# Mutating a nanobody against UPF0250 protein ENI98_02505

Target, from a Gammaproteobacteria bacterium: MSTENTLFEFPCEFPLKVMGRHAGEFENHVRQIVARHVDEAEILESKSRPSNNGNFLSVTVIIQAQSKQQLDRIYLDLNASNAVLMTL

Starting nanobody, numbered sequentially along the chain: QVQLVESGGGSVQAGGSLRLSCAASGSTFSYLDMGWYRQAPGKQRELVAAINFLGKSDYADFVKGRFTISRDNAKNTVYLQMNSLKPEDTAVYYCKANYGGGSYLYEDNEYWGQGTQVTVSS

Structure prediction before any mutation:
């Protein structure tokens, strides 16, 4: 089946971590990107932590990842976003 | 994998300047997101400045206007120019690297330098 060449066995719980400028919509923006590729039932946890007195926001979305190709598509969309400073 | 070596730390009086350098080796520097973090005693490590592999940079509000992050891809080095230093800037400063685009899916994706002490006396 899949030509996966990652260190992970799918499906697996996978923490998508991103950081950007803290604005009220950043966490929602990240969740919207993730939701393009992940069914709602497989978005297991979404949380954020402000840092630097609220200058930046680290967002973690834990998903039940189904394949490397799914993760590749998510990361492509995250990196295309001007709001995302880093993916972790 | 990726090895980071910081330099340029030291002691300075308030109002002074220091320039930190972080030389990276062991990977293609142009794909790295780079950042400077600091940790003062009794405080959590916090982001000071970051510059991603696409050249986008940002700064913590507490240092904006006083510090400038830059990168020289030809020298595989990121810099932090710190001006108008204050005693509250006293901390260990760490260089951090990770592959942009979440490449940790295929290898380790978080690398830290050993830290360099910055001490600002009044």
């Amino acid at each position: 089946m899949s030509t996966e060449n990652t260190l992970f066995e799918f499906p697996c719980e996978f923490p998508l971590k991103v950081m950007g400028r803290h604005a009220g919509e950043f966490e929602n923006h990240v969740r919207q990107i993730v939701a393009r590729h992940v069914d709602e039932a497989e978005i297991l946890e979404s949380k954020s932590r402000p840092s630097n007195n609220g200058n930046f926001l680290s967002v973690t979305v834990i998903i039940q990842a189904q394949s490397k190709q799914q993760l590749d598509r998510i990361y492509l969309d995250l990196n295309a976003s001007n709001a995302v400073l880093m993916t972790l | 994998q990726v090895q980071l070596v910081e330099s340029g730390g030291g002691s300075v009086q308030a109002g002074g300047s220091l320039r930190l350098s972080c030389a990276a080796s062991g990977s293609t520097f142009s794909y790295l997101d780079m950042g400077w973090y600091r940790q003062a005693p009794g405080k959590q490590r916090e982001l000071v400045a970051a510059i991603n592999f696409l050249g986008k940079s940002d700064y913590a509000d507490f240092v904006k206007g006083r510090f400038t992050i830059s990168r020289d891809n030809a020298k595989n080095t990121v810099y932090l120019q710190m001006n108008s230093l204050k005693p509250e800037d006293t901390a260990v400063y760490y260089c951090k690297a990770n592959y942009g685009g979440g490449s940790y899916l295929y290898e380790d994706n978080e690398y830290w330098g050993q830290g360099t002490q910055v001490t600002v006396s009044s």

All structures and binding effects here are computed predictions, untested by experiment.

## Design 1

Q: Is predicted binding tighter or looser after L54->K?

A: Much tighter, making this the current lead. In CDR2, leucine only grazes target N79, whereas lysine can donate a hydrogen bond and reaches that residue's backbone. Binder Y99 also gains a backbone bond to target T87, while binder L47 loses one to target N52.

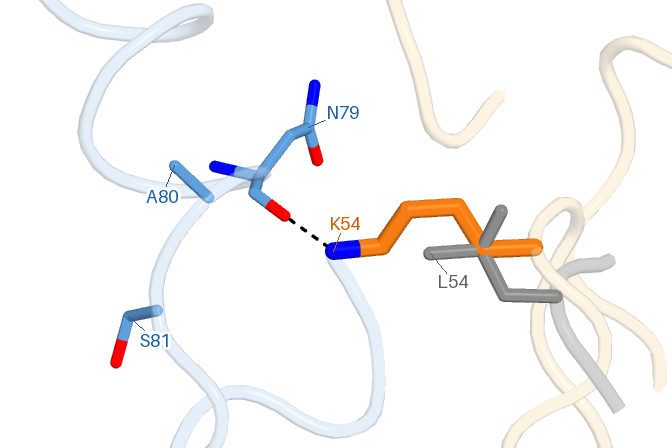
L54->K near target N79, A80 and S81, with the old side chain gray, the new orange and the target blue. Throughout, dashed lines are the polar contacts of just the one model drawn; the text follows the consensus of the predictions, so the two can differ.

## Design 2

Q: What happens to predicted affinity with Y99->M?

A: It holds about steady, so the lead stays. This CDR3 position loses its backbone hydrogen bond to target T87, suggesting that bond is dispensable.

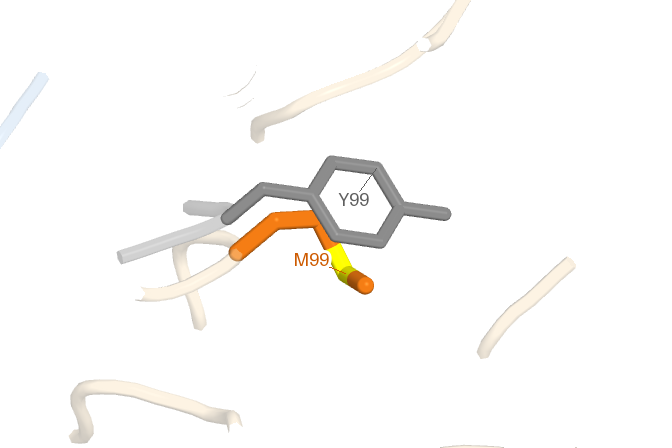
Y99->M, with no target residue close enough to draw.

## Design 3

Q: Is the binder improved by G100->D?

A: It appears not; predicted binding worsens sharply. This CDR3 glycine's backbone hydrogen-bonds to target N79 and T87. Aspartate yields no reliable pose, perhaps because its charged side chain fits poorly there.

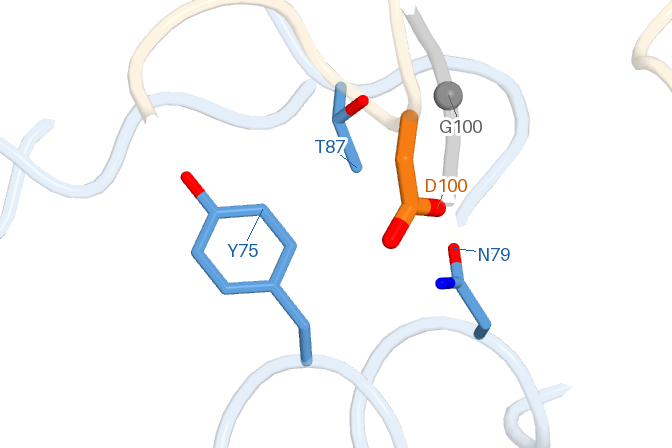
G100->D laid onto the earlier pose, beside target Y75, N79 and T87.

## Design 4

Q: Which should bind more strongly, N52->S + F53->Y + D58->S + Y59->P or the current lead?

A: The lead, by far. In its CDR2, N52 hydrogen-bonds to target L85, F53 rests against N79, D58 forms a salt bridge with R21, and Y59's backbone bonds to R21. The variant cannot be placed confidently, and no single mutation can be blamed.

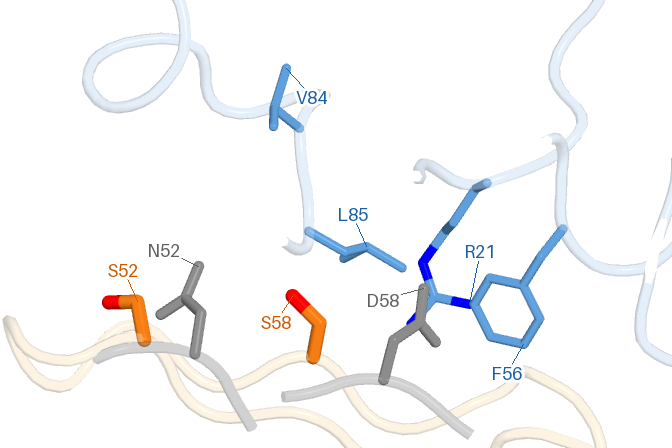
D58->S and N52->S near target R21, F56 and L85.

## Design 5

Q: Does K54->R + S57->G + D58->P + Y104->H make a better predicted binder?

A: No, a much poorer one, with no dependable pose. Proline cannot keep the salt bridge to target R21. Histidine replaces a CDR3 tyrosine that lies against target F14, L71 and Y75 and hydrogen-bonds to D72. Either could matter, as could the other mutations.

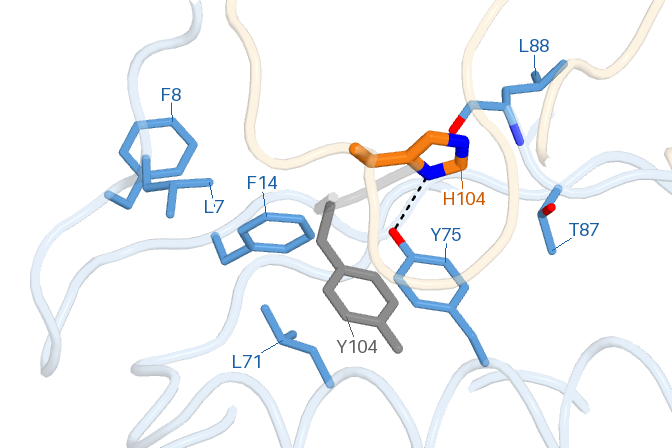
Y104->H near target F8, F14, L71 and Y75.

## Design 6

Q: Does D33->G compromise predicted binding?

A: Yes, severely. This CDR1 aspartate sits against target M86 and hydrogen-bonds to the backbone of T87. Glycine has no side chain for either job, which may explain why the pose becomes uncertain.

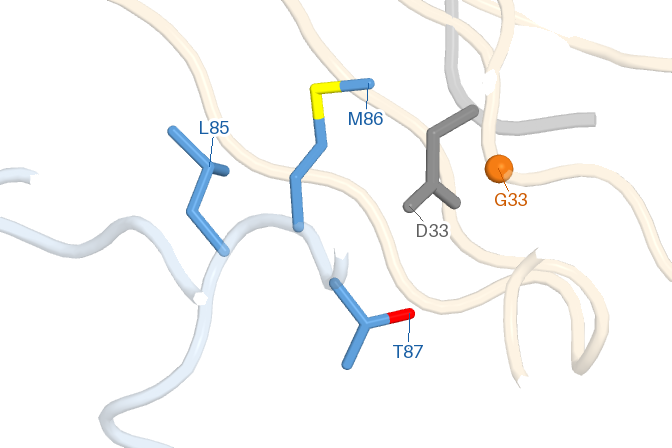
D33->G beside target L85, M86 and T87.

## Design 7

Q: Should binding be tighter or looser after Y104->E?

A: Much looser. Glutamate keeps no stable target contact. Its charge probably suits neither the hydrophobic patch around target F14 and L71 nor the acidic D72.

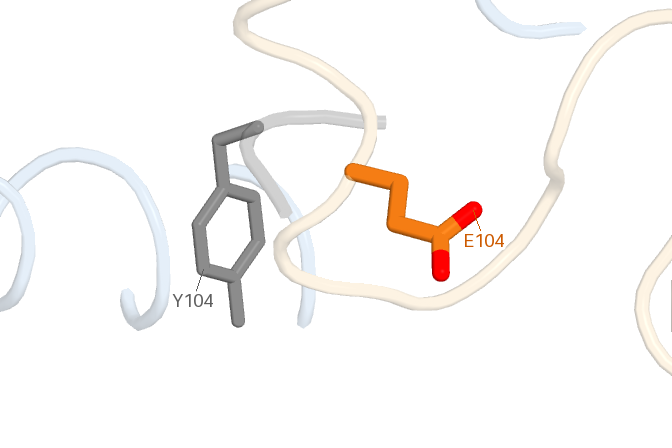
Y104->E, with the old binder laid onto the new pose and no target residue close enough to draw.

## Design 8

Q: How does modelled affinity respond to M34->R + G100->D + G101->Y + S103->W?

A: It falls steeply, and no credible pose emerges. G100->D was damaging alone and may be explanation enough. The other mutations add bulk in CDR1 and CDR3, and replace a serine that hydrogen-bonds to target Y75.

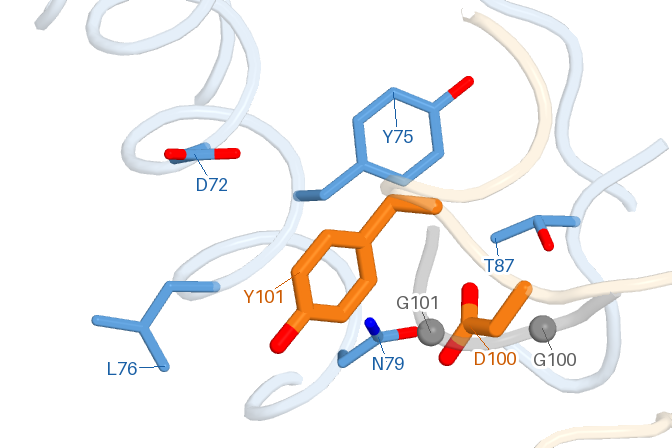
G101->Y and G100->D laid onto the earlier pose, near target Y75, N79 and T87.

## Design 9

Q: Does N98->Q improve the binder?

A: Apparently not; predicted binding is far worse, with no trustworthy pose. This CDR3 asparagine only brushes target T87 and L88, so the contacts do not explain why a slightly longer amide costs so much.

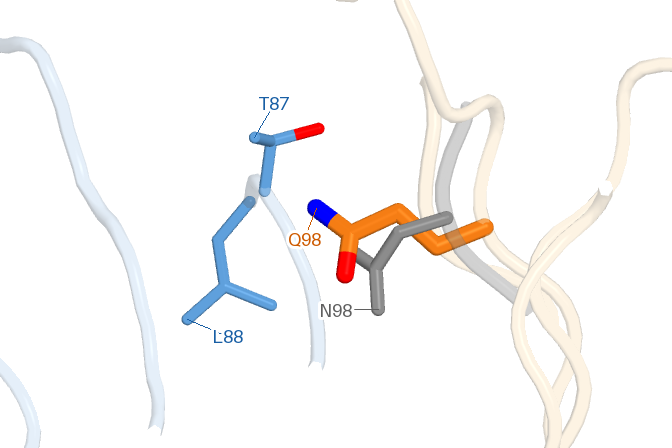
N98->Q beside target T87 and L88.

## Design 10

Q: Between Y104->I and the current lead, which is predicted to bind more strongly?

A: The lead. Isoleucine packs against target F8, F10, K68 and L71, but the hydrogen bonds to D72 disappear. It fares better than glutamate, suggesting that hydrophobic packing does part of tyrosine's job.

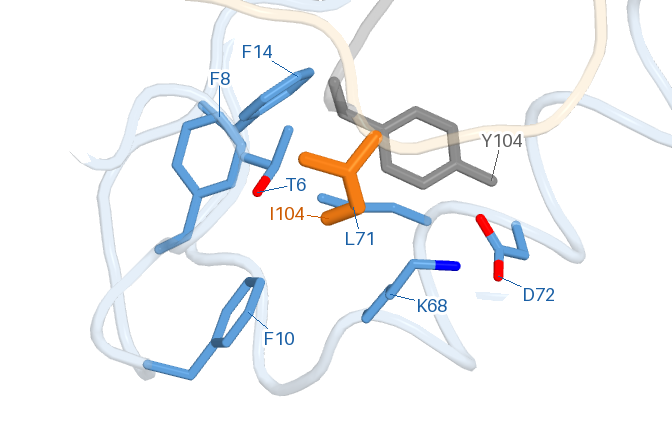
Y104->I among target F8, F10, K68, L71 and D72.

## Design 11

Q: Is D33->H + K56->P + S103->V + Y104->L expected to be a better binder?

A: No, a far poorer one. Histidine keeps the bond to target T87, and valine settles against target F8, F14 and L71, but neither proline nor leucine holds a lasting contact. Losing Y104 is a plausible cause, though not isolated here.

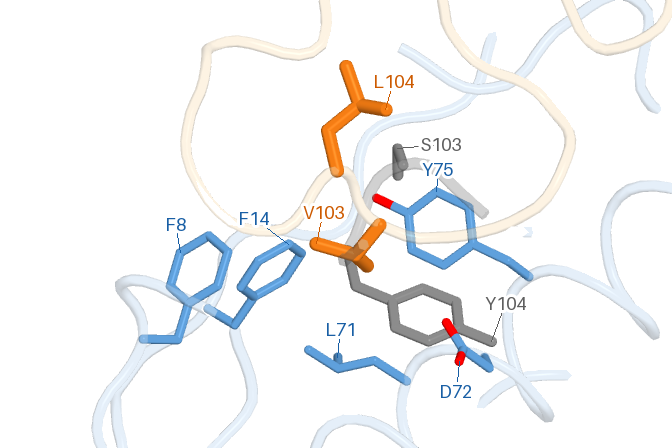
Y104->L and S103->V near target F8, F14, L71 and D72, with the old binder laid onto the new pose.

## Design 12

Q: Is binding expected to suffer with N52->I?

A: Yes, badly, and the pose becomes unreliable. Isoleucine's nonpolar side chain cannot reproduce this CDR2 asparagine's hydrogen bond to the backbone of target L85.

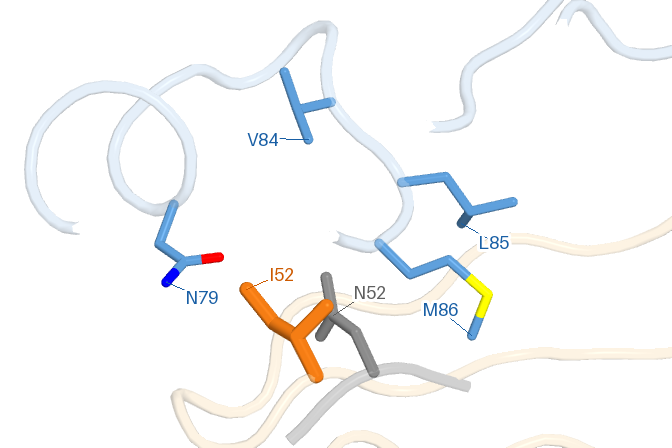
N52->I near target V84, L85 and M86.

## Design 13

Q: Tighter or looser in the model after D58->E + Y99->F + S103->D + Y106->R?

A: Much looser. Glutamate preserves the salt bridge to target R21, phenylalanine keeps the backbone bond to T87, and arginine merely skims F8. However, binder position 103 loses its bond to target Y75, and binder Y104 leaves target F14. Disruption in CDR3 therefore seems the likelier cause.

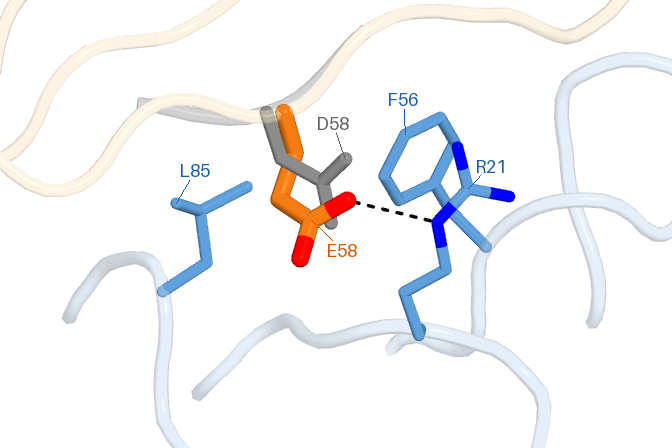
D58->E beside target R21, F56 and L85.

## Design 14

Q: What does N52->P do to computed affinity?

A: It drops sharply. Proline touches target L85 without hydrogen-bonding to it, and binder D33 loses its bond to target T87. Together with isoleucine's result, this suggests position 52 needs its polar group.

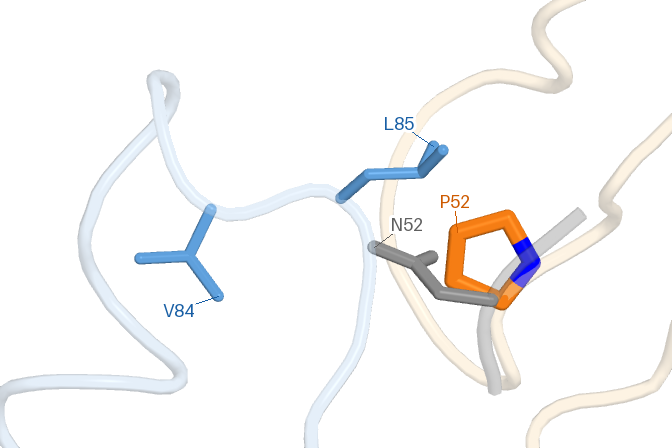
N52->P beside target V84 and L85.

## Design 15

Q: Is the binder improved by D33->N?

A: It appears so; predicted binding strengthens, and this becomes the current lead. Asparagine retains the contacts with target M86 and T87, and a neutral amide may suit that backbone better than a charge does. Binder L47 and N52 gain packing against target M19 and M86 respectively, although binder A50 loses its packing.

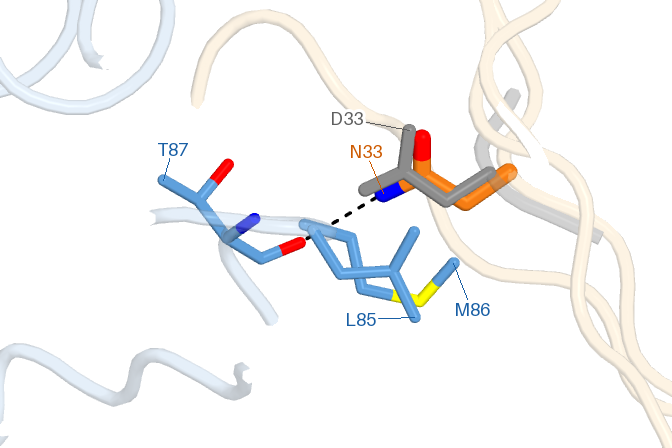
D33->N beside target L85, M86 and T87.

## Design 16

Q: Which is modelled to bind more strongly, Y59->K + G100->A + G102->P + L105->Y or the current lead?

A: The variant, which takes over as lead. In CDR3, proline nestles against target F8, F14, L71 and Y75, where glycine hardly touched. Y105 gains target N5 and T6, and binder Y104 leaves target F14 but pairs backbones with L7. K59 and A100 keep backbone bonds to target R21 and N79, though position 100 loses T87. The added packing plausibly helps, but the mutations share the credit.

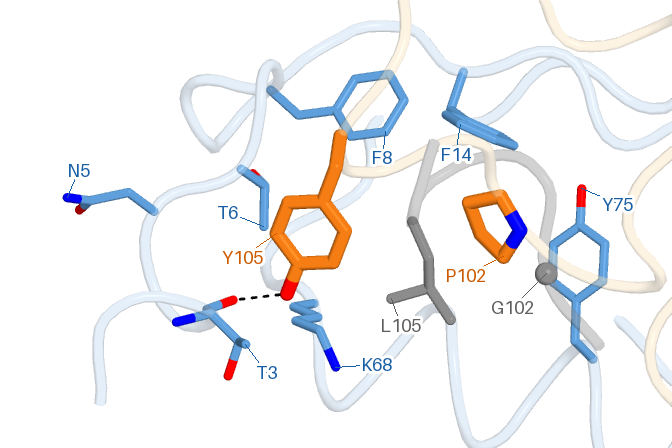
L105->Y and G102->P near target N5, T6, F8, F14 and Y75, with the old binder laid onto the new pose.

## Design 17

Q: Would A50->T + F53->L + G101->S + P102->E be a better binder?

A: No, it is predicted to be poorer. Serine and glutamate add hydrogen bonds around target Y75, N79 and T87, and threonine adds packing against L85. But proline's contacts with target F8, F14 and L71 vanish, and binder positions 53 and 54 both release target N79. The gains apparently cannot offset these losses.

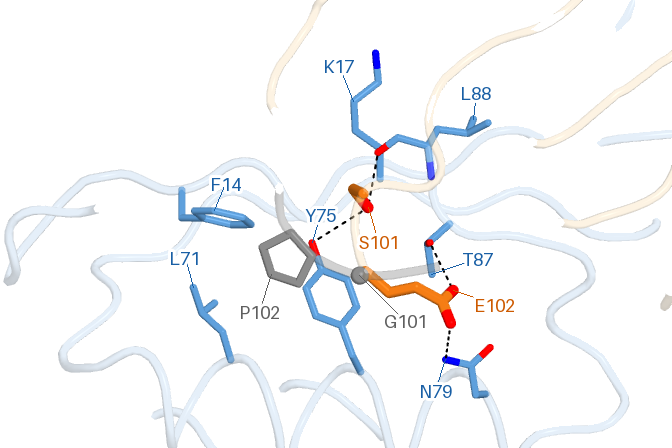
P102->E and G101->S near target F14, Y75, N79 and T87.

## Design 18

Q: Does N33->V compromise modelled binding?

A: Yes, heavily. Valine still touches target M86, but its side chain cannot hydrogen-bond to the backbone of T87. As with glycine, the missing polar group is the likely cause.

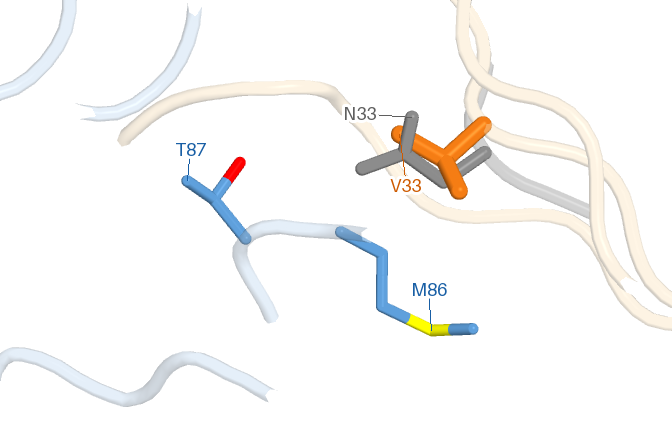
N33->V beside target M86 and T87.

## What this target wants

The best is design 16, predicted to bind far better than the start. It carries D33->N + L54->K + Y59->K + G100->A + G102->P + L105->Y.

Final sequence: QVQLVESGGGSVQAGGSLRLSCAASGSTFSYLNMGWYRQAPGKQRELVAAINFKGKSDKADFVKGRFTISRDNAKNTVYLQMNSLKPEDTAVYYCKANYAGPSYYYEDNEYWGQGTQVTVSS

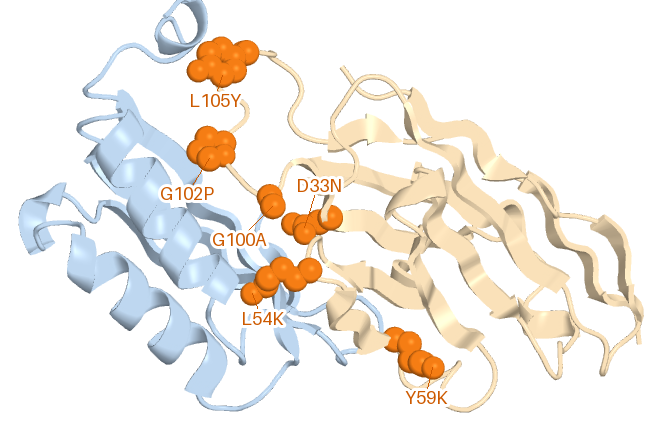
The final complex, with the target pale blue, the binder pale orange and the mutated side chains as orange spheres.

The predictions favor side chains that hydrogen-bond to the target's backbone: binder N33 to T87, N52 to L85 and K54 to N79. The best design also keeps binder D58 and D61 in salt bridges with target R21, though neither is tested alone.

In CDR3, they favor covering the target's hydrophobic patch around F8, F14, L71 and Y75. Binder P102 does this alongside Y104, which combines packing with a hydrogen bond to target D72. Alanine is tolerated at binder position 100, and methionine at 99.

They disfavor nonpolar replacements at binder positions 33 and 52, acidic side chains at 100 and 104, and lengthening N98. Extra hydrogen bonds do not appear to compensate when established contacts are lost.